# Nanobody recognition of a helix and strand surface on an antitoxin

A leucine on one of the target's helices, surrounded by framework and CDR2 side chains of the starting binder, is the most distinctive residue of this site. The target is an antitoxin, possibly a single domain of it, and the binder is a 121-residue nanobody. All structures and outcomes described here are model predictions, and none has been checked by experiment.

Target sequence: MTVVYTRTGTPMGGKQSEALAYFRARAAAIKKNYGVEPEVKVRAGGPVGQVIMISRMKDLAEFEATKRRVIADTAEGKIPTAPDGVFASGEDALWLEL

Starting nanobody: QVQLQESGGGLVQPGGSLRLSCAASGRTSNVEAISWFRQAPGKEREFVAVAIIASGKTFYADSVQGRFTVSRDDAKNTVYLQMNSLKPEDTAVYYCAILARRSPSGFEYYWGQGTQVTVSA

Structure prediction before any mutation:
């Protein structure tokens, strides 16, 4: 059962290009280190130009294992963190593909 | 903040049945899902089943679909794994795991101690 993990960022005013660059850099680091290939998208409609990173994994065990590695590797500086002043907010969600 | 207590593991013959229990205590308002994982010696931990709190829906690994059933007793904060038609390849330590929302964002797993299930002739 495929698992979809999303991270959505709401950029500060005038910071959408920087927000997108960060999400692309983070997605590239995740692909390089774990073989998971996140997609990065921008919100085309709505009141705020949000950016989203979408990761697909084969099941919840892969999600748990990847999350554990990303946490450790981020603490070691191997995975980029959000730049100061670029995002007003962020949220994440976990979806099960039916 | 959440504590998990598993029970019901043991030795059973092939074709037999067991029911595992996972009792949750402490803060449960941020719990999104309760899952069963298992780990056999020398293997990576694998997904078995999940119960989604908000929807009540359950999902299973292909290897256990039709043999294992998750149920909930919300009054007792307990999730059950009914394991039928057990096979030697089901032998593993079974873990209950809680997926909880972490403030202000993110998810965290909380784990029980595990319970041994052994299926042998």
């Amino acid at each position: 059962m495929t698992v979809v993990y999303t991270r959505t960022g709401t950029p500060m005013g005038g910071k959408q290009s920087e927000a997108l660059a960060y999400f692309r850099a983070r997605a590239a680091a995740i692909k390089k280190n774990y073989g998971v290939e996140p997609e990065v998208k921008v919100r085309a409609g709505g009141p705020v130009g949000q950016v989203i990173m979408i990761s697909r994994m084969k099941d919840l065990a892969e999600f748990e294992a990847t999350k554990r590695r990303v946490i450790a590797d981020t603490a070691e500086g191997k995975i980029p963190t959000a730049p100061d002043g670029v995002f007003a907010s962020g949220e994440d969600a976990l979806w099960l593909e039916l | 903040q959440v504590q998990l207590q598993e029970s019901g593991g043991g030795l059973v013959q092939p074709g037999g049945s067991l029911r595992l229990s996972c009792a949750a205590s402490g803060r449960t308002s941020n719990v999104e899902a309760i899952s069963w994982f298992r780990q056999a010696p020398g293997k990576e931990r694998e997904f078995v089943a999940v119960a989604i709190i908000a929807s009540g829906k359950t999902f299973y690994a292909d290897s256990v679909q039709g043999r294992f059933t998750v149920s909930r007793d919300d009054a007792k904060n307990t999730v059950y794994l009914q394991m039928n038609s057990l096979k030697p390849e089901d032998t593993a330590v079974y873990y209950c795991a809680i997926l909880a929302r972490r403030s202000p964002s993110g998810f965290e797993y909380y784990w029980g101690q595990g319970t041994q299930v052994t299926v042998s002739a």

Numbering is sequential along each chain and follows no antibody scheme. The leucine is target Leu60, which shares a helical face with Phe63, Glu64 and Lys67. The site also takes in the strand from Gly90 to Leu96, nearby Tyr5 and both ends of the chain. Each design applies one or two swaps to the incumbent, the best binder so far, and is compared with it.

## 1. G106N

Binder Gly106, in CDR3, makes a backbone hydrogen bond to target Asp92. With G106N, predicted binding is unchanged, and the starting sequence remains the incumbent. The asparagine only grazes target Lys67 and Asp92, while binder Pro104 picks up a backbone hydrogen bond with Asp92. The loop seems able to trade one contact for another.

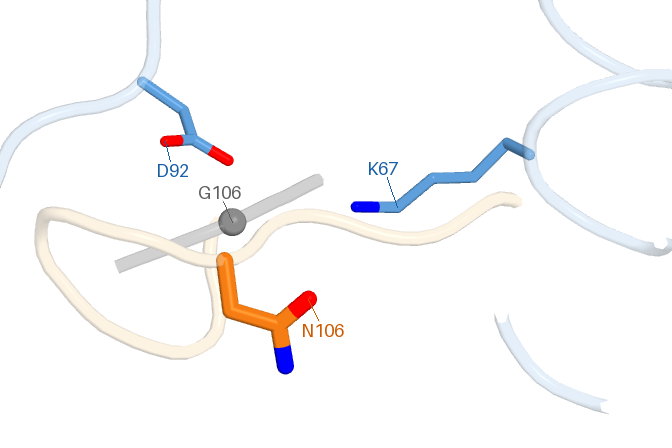
G106N near target Lys67 and Asp92, with the old side chain in gray, the new one in orange and target residues in blue. Each close-up shows one of several predicted models, with close polar atoms joined by dashes; the discussion ignores those that don't recur across predictions.

## 2. R101D and G106P

Both swaps alter CDR3 partners of target Asp92: Arg101 forms a salt bridge with it, and Gly106 a backbone hydrogen bond. The pair is predicted to be severely damaging and is discarded. No reliable binding mode emerges. Aspartate could repel Asp92, and proline restricts the backbone and lacks an amide hydrogen, so either might be responsible.

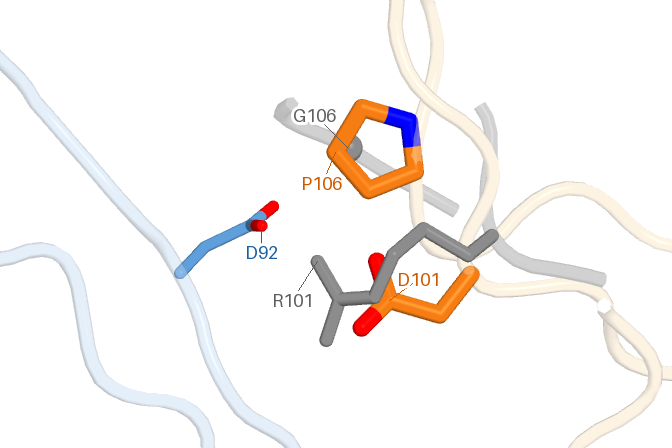
R101D and G106P laid onto the earlier design's pose, with target Asp92.

## 3. F59S and S105N

Binder Phe59, in CDR2, lies against target Met1, Leu96 and Leu98, whereas Ser105, in CDR3, brushes Gly90 and Asp92. This design is far inferior by the score and is dropped. Its placement on the target is uncertain. Removing an aromatic ring from a hydrophobic patch is the likelier cause, although the asparagine may contribute.

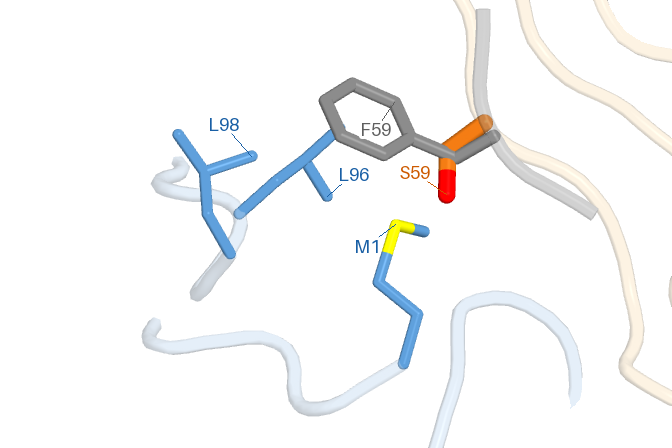
F59S with target Met1, Leu96 and Leu98.

## 4. A33L

Ala33, in the binder's CDR1, has no persistent contact with the target. A33L ranks higher and becomes the incumbent. The leucine reaches target Leu60, and binder Leu99 now rests against Phe63. The longer aliphatic side chain probably fills space that alanine leaves empty, extending the hydrophobic cover over the helix.

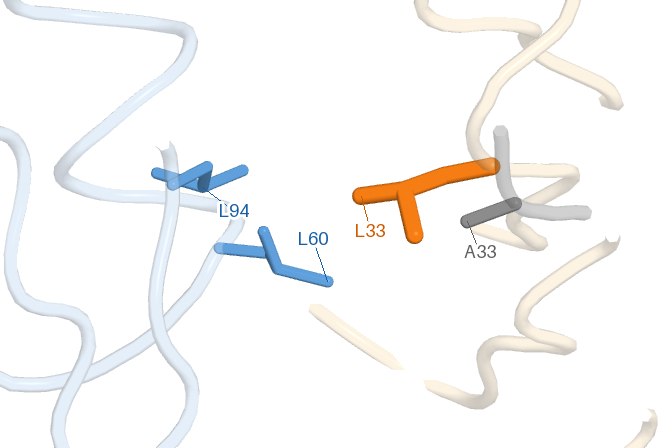
A33L with target Leu60 and Leu94.

## 5. L33F and F107M

Binder Leu33 contacts target Leu60. Phe107, in CDR3, sits against target Tyr5, Asp92, Ala93 and Leu94, and its backbone hydrogen-bonds to Lys67. Predicted binding is greatly reduced, so the incumbent stands. The model cannot place this variant with confidence. A ring may be too bulky at 33, or flexible methionine may replace the ring at 107 poorly.

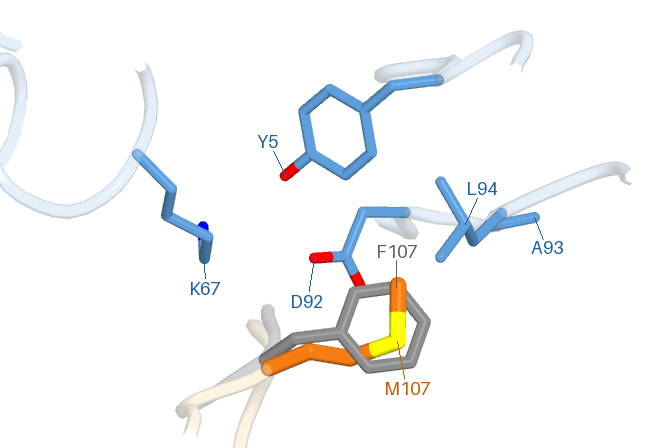
F107M with target Tyr5, Lys67, Asp92, Ala93 and Leu94.

## 6. P104R

In the incumbent, CDR3 residue Pro104 makes no steady contact with the target. P104R is predicted to be tolerated, without benefit, and is not retained. The arginine just reaches target Gly90, and the salt bridge from binder Arg45 to target Glu64 disappears. In this setting, the new charge apparently finds no partner.

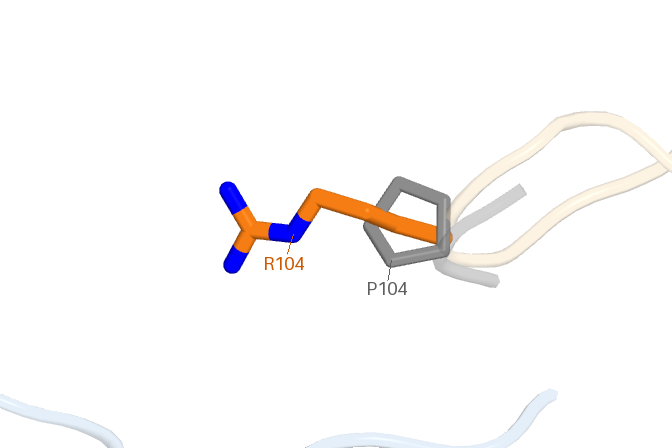
P104R, with no target residue close enough to be drawn.

## 7. V50Y

Binder Val50, in CDR2, is among the side chains enclosing target Leu60. V50Y ranks far lower and is rejected. No dependable complex is predicted, and this time a single swap is responsible. The space beside Leu60 probably suits a compact aliphatic group and cannot accommodate a large ring with a hydroxyl.

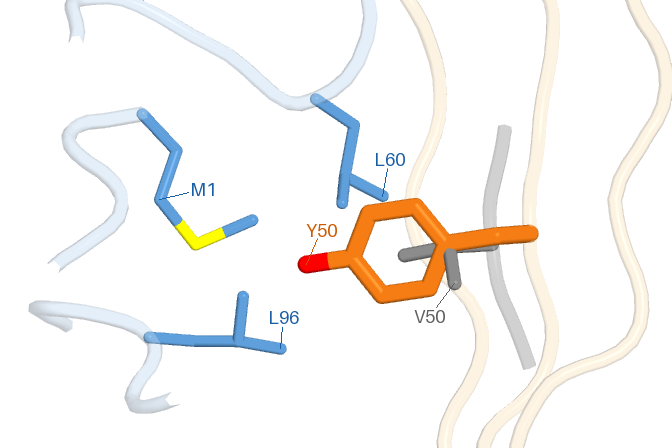
V50Y with target Met1, Leu60 and Leu96.

## 8. G106L and E108D

In the incumbent's CDR3, Gly106 lightly touches target Asp92, and Glu108 is at the edge of contact with Lys67. The design scores level with the incumbent, which stays. Leu106 finds no lasting partner, while Asp108 forms a salt bridge with Lys67 and binder Phe107 exchanges contact with target Leu94 for Phe63. The new ion pair may be too exposed to water to add much.

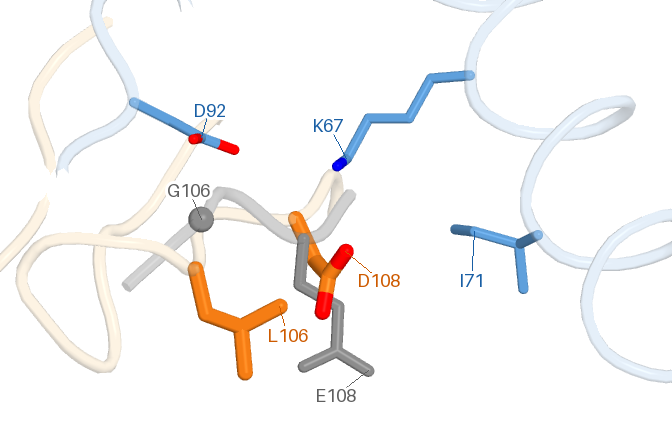
G106L and E108D with target Lys67, Ile71 and Asp92.

## 9. F107L and E108D

Binder Phe107 spans target Tyr5 and the stretch from Asp92 to Leu94, and its neighbor Glu108 skims Lys67. Predicted binding is unchanged, and neither swap is kept. Leu107 preserves the backbone bond to Lys67 and the contact with Asp92 but loses the others, and Asp108 only grazes Lys67. Binder Arg101 regains its salt bridge with Asp92 and Pro104 bonds to that residue's backbone, perhaps compensating. A ring at 107 thus appears dispensable, at least alongside Asp108.

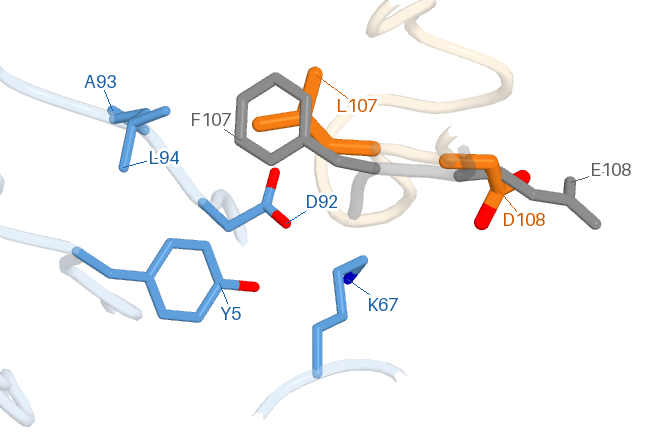
F107L and E108D with target Tyr5, Lys67, Asp92, Ala93 and Leu94.

## 10. I52V

Ile52, in the binder's CDR2, leans on target Leu96. I52V is predicted to be tolerated but does not displace the incumbent. Valine, smaller by one carbon, scarcely reaches Leu96, suggesting that close packing here contributes little.

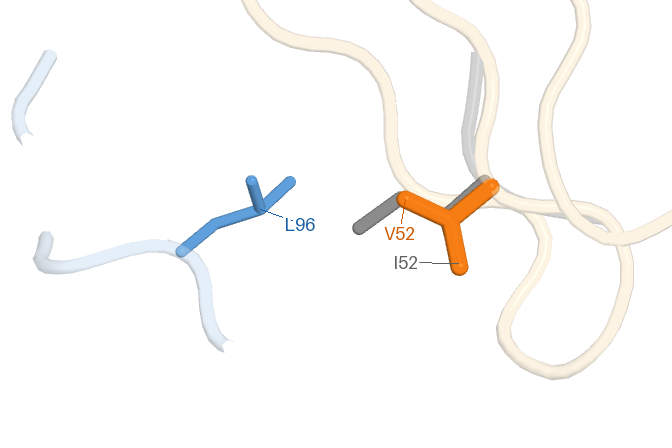
I52V with target Leu96.

## 11. G106D and Y109M

Within CDR3, Gly106 brushes target Asp92, and Tyr109 lies across Phe63 and Glu64. The design is inferior by the score and is set aside. Asp106 gains a salt bridge with target Lys67, but Met109 retains only Glu64. Binder Leu99 also leaves Phe63, and Arg45 loses its salt bridge with Glu64. Uncovering Phe63 may cost more than the new ion pair returns, though an aspartate near Asp92 could also be unfavorable.

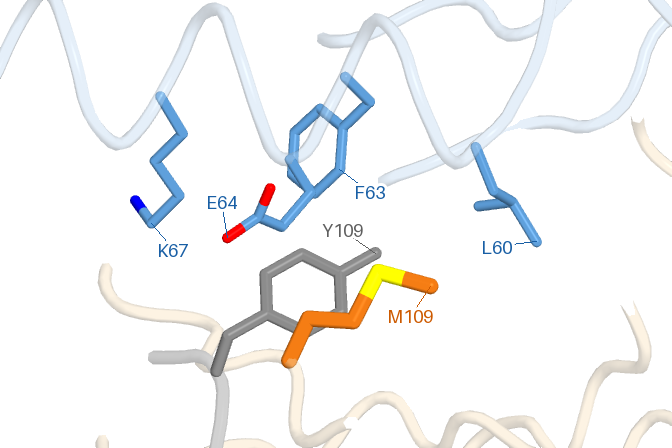
Y109M with target Leu60, Phe63, Glu64 and Lys67.

## 12. S105T and Y109F

Binder Ser105 makes glancing contact with target Gly90 and Asp92, while Tyr109 covers Phe63 and Glu64. Predicted binding is improved, and both swaps pass into the new incumbent. Thr105 settles against Gly90, Glu91 and Asp92, and Phe109 extends its contacts to Leu60. Binder Pro104 gains a backbone hydrogen bond with Asp92, while Phe107 releases Leu94. The added methyl may fit the strand more closely, and a ring without a hydroxyl may better suit the hydrophobic helix face, but their contributions cannot be separated.

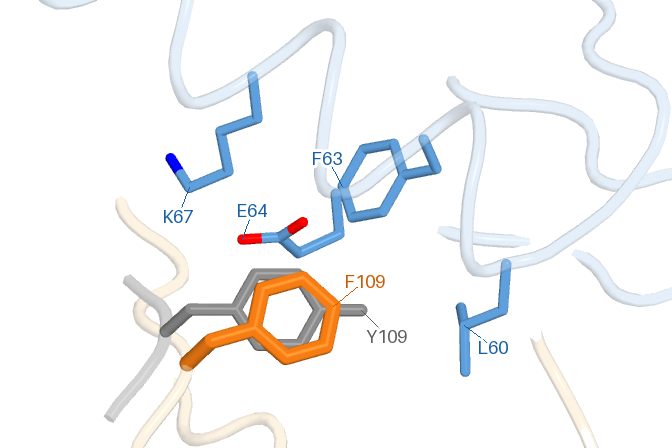
Y109F with target Leu60, Phe63, Glu64 and Lys67.

## 13. L99P and F107E

In CDR3, Leu99 contacts target Phe63, and Phe107 rests on Tyr5, Asp92 and Ala93 while bonding to Lys67 through its backbone. The combination is predicted to be highly damaging and goes no further. It yields no trustworthy pose. Proline could distort the base of the loop, and glutamate would bring a negative charge into a packed position beside Asp92.

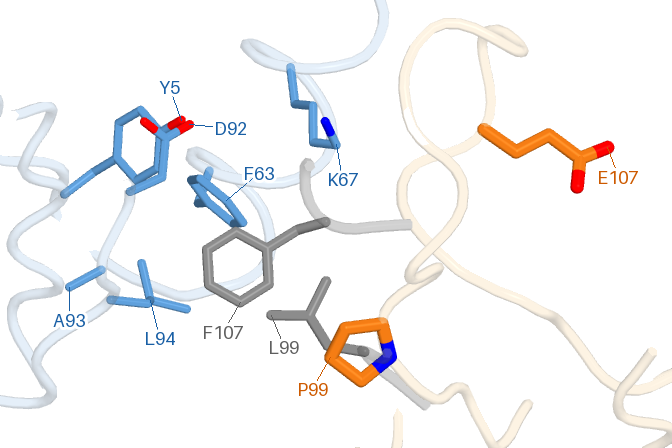
L99P and F107E laid onto the earlier design's pose, with target residues including Tyr5, Phe63, Lys67 and Asp92.

## 14. R102I and P104R

Arg102, in CDR3, has no steady target contact, and Pro104 now shares a backbone hydrogen bond with target Asp92. This design is superior by the score and takes over as incumbent with both swaps. Ile102 remains out of contact. Arg104 keeps the backbone bond, adds a salt bridge with Glu91 and hydrogen-bonds to the backbone of Gly90.

Because P104R alone was neutral in design 6, context seems to matter. The swaps from design 12 may position the arginine against this acidic strand, or R102I may help indirectly.

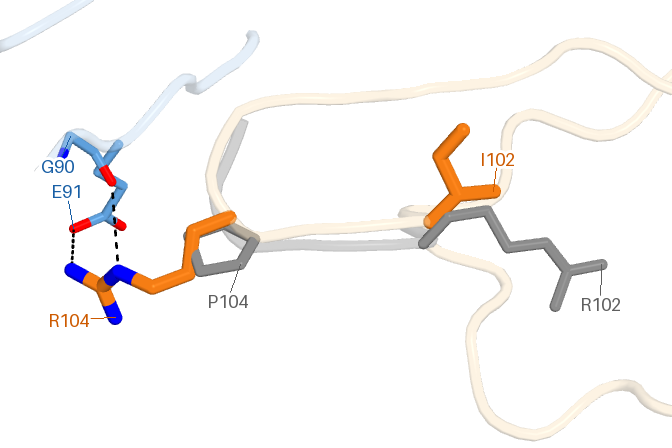
R102I and P104R with target Gly90 and Glu91.

## 15. E32A and G106S

Neither Glu32 in CDR1 nor Gly106 in CDR3 holds a steady target contact in the incumbent. Predicted binding is unchanged, and the swaps are not adopted. Ala32 stays clear of the target, and Ser106 grazes Asp92 as binder Thr105 loses its packing there. Like asparagine and leucine before it, serine at 106 seems to find little to engage.

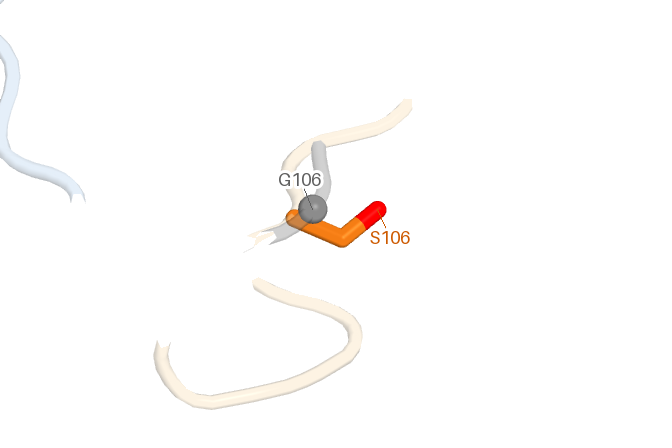
G106S, with no target residue near enough to be shown.

## 16. E32A and S55T

Binder Glu32 and Ser55, the latter in CDR2, both lack lasting contacts with the target. The design ranks alongside the incumbent, which is retained. Neither replacement engages the target, so the lost charge and added methyl probably leave the interface as it was.

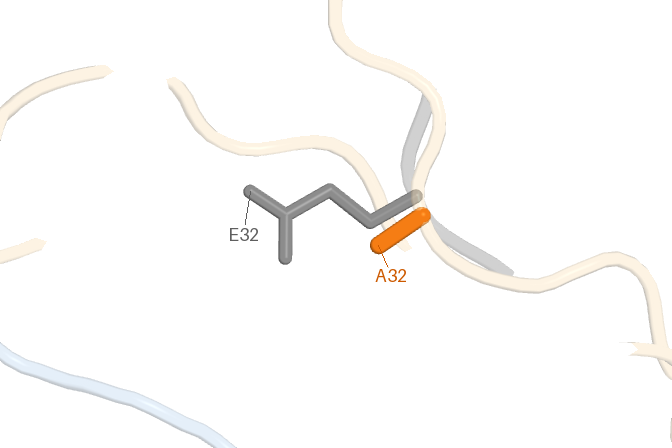
E32A, with no target residue within drawing range.

## 17. I34L

Ile34 follows Leu33 in the binder's CDR1 but has no stable target contact. I34L is predicted to be neutral and is not carried forward. Leucine makes no contact either, and presumably serves the nanobody's own fold about as well.

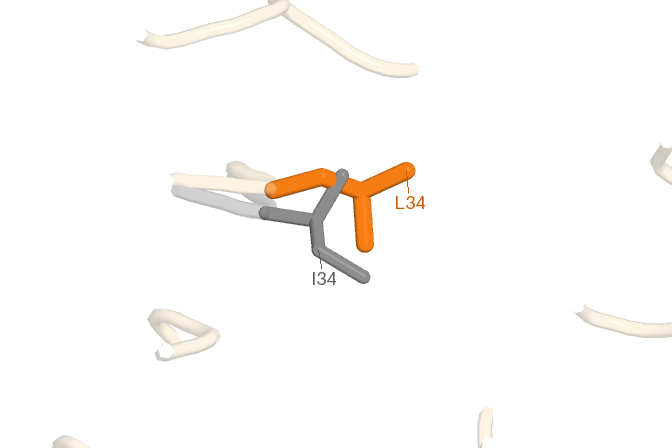
I34L, with no target residue close enough to appear.

## 18. E32A

Here the swap at Glu32, a CDR1 residue without a steady target partner, is made alone. Predicted binding is unchanged, as is the incumbent. Alanine also stays out of contact, consistent with this charge playing little part in recognition.

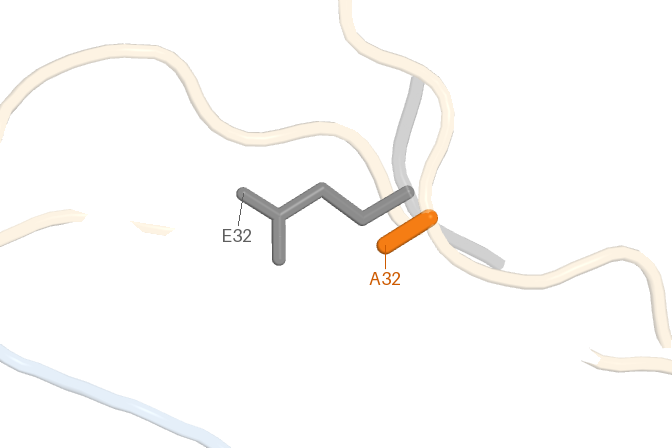
E32A, with no target residue near enough to be drawn.

## 19. I34L and S55T

These conservative swaps affect binder Ile34 and Ser55, neither of which steadily touches the target. The pair is predicted to be tolerated, with no gain, and the incumbent holds. Leu34 and Thr55 form no lasting contacts, which probably explains the flat result.

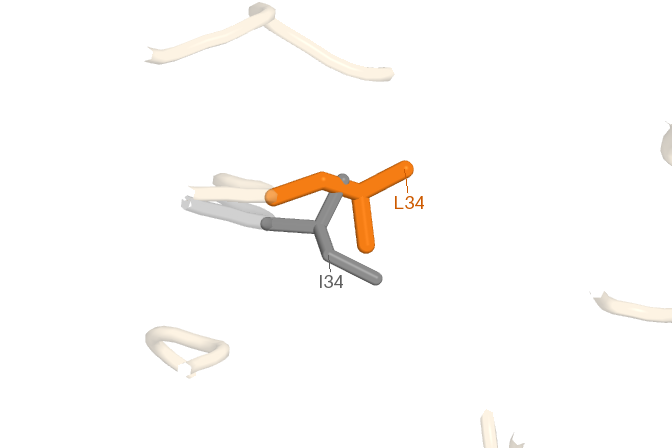
I34L, with no target residue close enough to be shown.

## What the target wants from a binder

The best binder overall is design 14, which carries A33L, R102I, P104R, S105T and Y109F and ranks far higher than the starting nanobody.

Final sequence: QVQLQESGGGLVQPGGSLRLSCAASGRTSNVELISWFRQAPGKEREFVAVAIIASGKTFYADSVQGRFTVSRDDAKNTVYLQMNSLKPEDTAVYYCAILARISRTGFEFYWGQGTQVTVSA

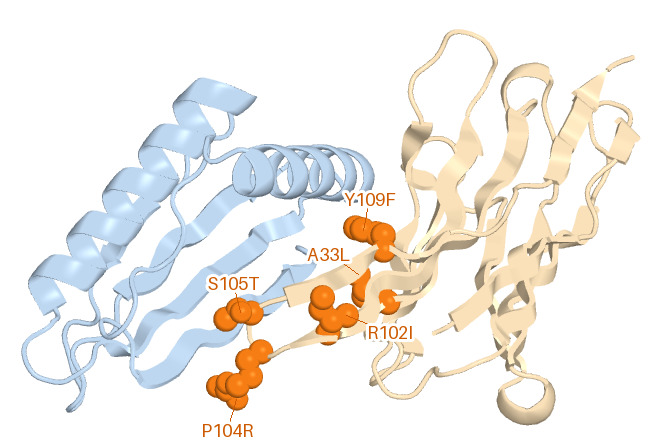
The whole final complex, with the target in pale blue, the binder in pale orange and side chains that differ from the start as orange spheres.

The predictions favor close hydrophobic packing around target Leu60 and Phe63. In the confidently modelled final complex, binder Leu33, Phe37, Phe47, Val50 and Phe109 enclose Leu60, Leu99 and Phe109 cover Phe63, and Trp111 rests on Glu64. Size appears to matter: leucine is preferred to alanine at 33, valine to tyrosine at 50, and the better designs keep a ring at 109. Binder Phe59 covers target Met1, Leu96 and Leu98, and is probably best kept large and nonpolar, while either isoleucine or valine serves at 52.

Along target Gly90 to Asp92, the predictions favor positive charge and hydrogen bonds to the backbone, supplied by binder Arg101 and Arg104, with Thr105 packed alongside. Arg104 is favored only in company with the other CDR3 swaps. Position 107 accepts phenylalanine or leucine, either of which keeps the backbone bond to target Lys67.

The clearest thing to avoid is a bulky ring at binder position 50. Acids at 101, 106 or 107, prolines at 99 or 106, phenylalanine at 33, serine at 59, asparagine at 105 and methionine at 107 or 109 are also suspect, though each appears only within a lower-ranking pair. Designs that add a salt bridge to target Lys67, or vary binder positions 32, 34 and 55, show no predicted gain.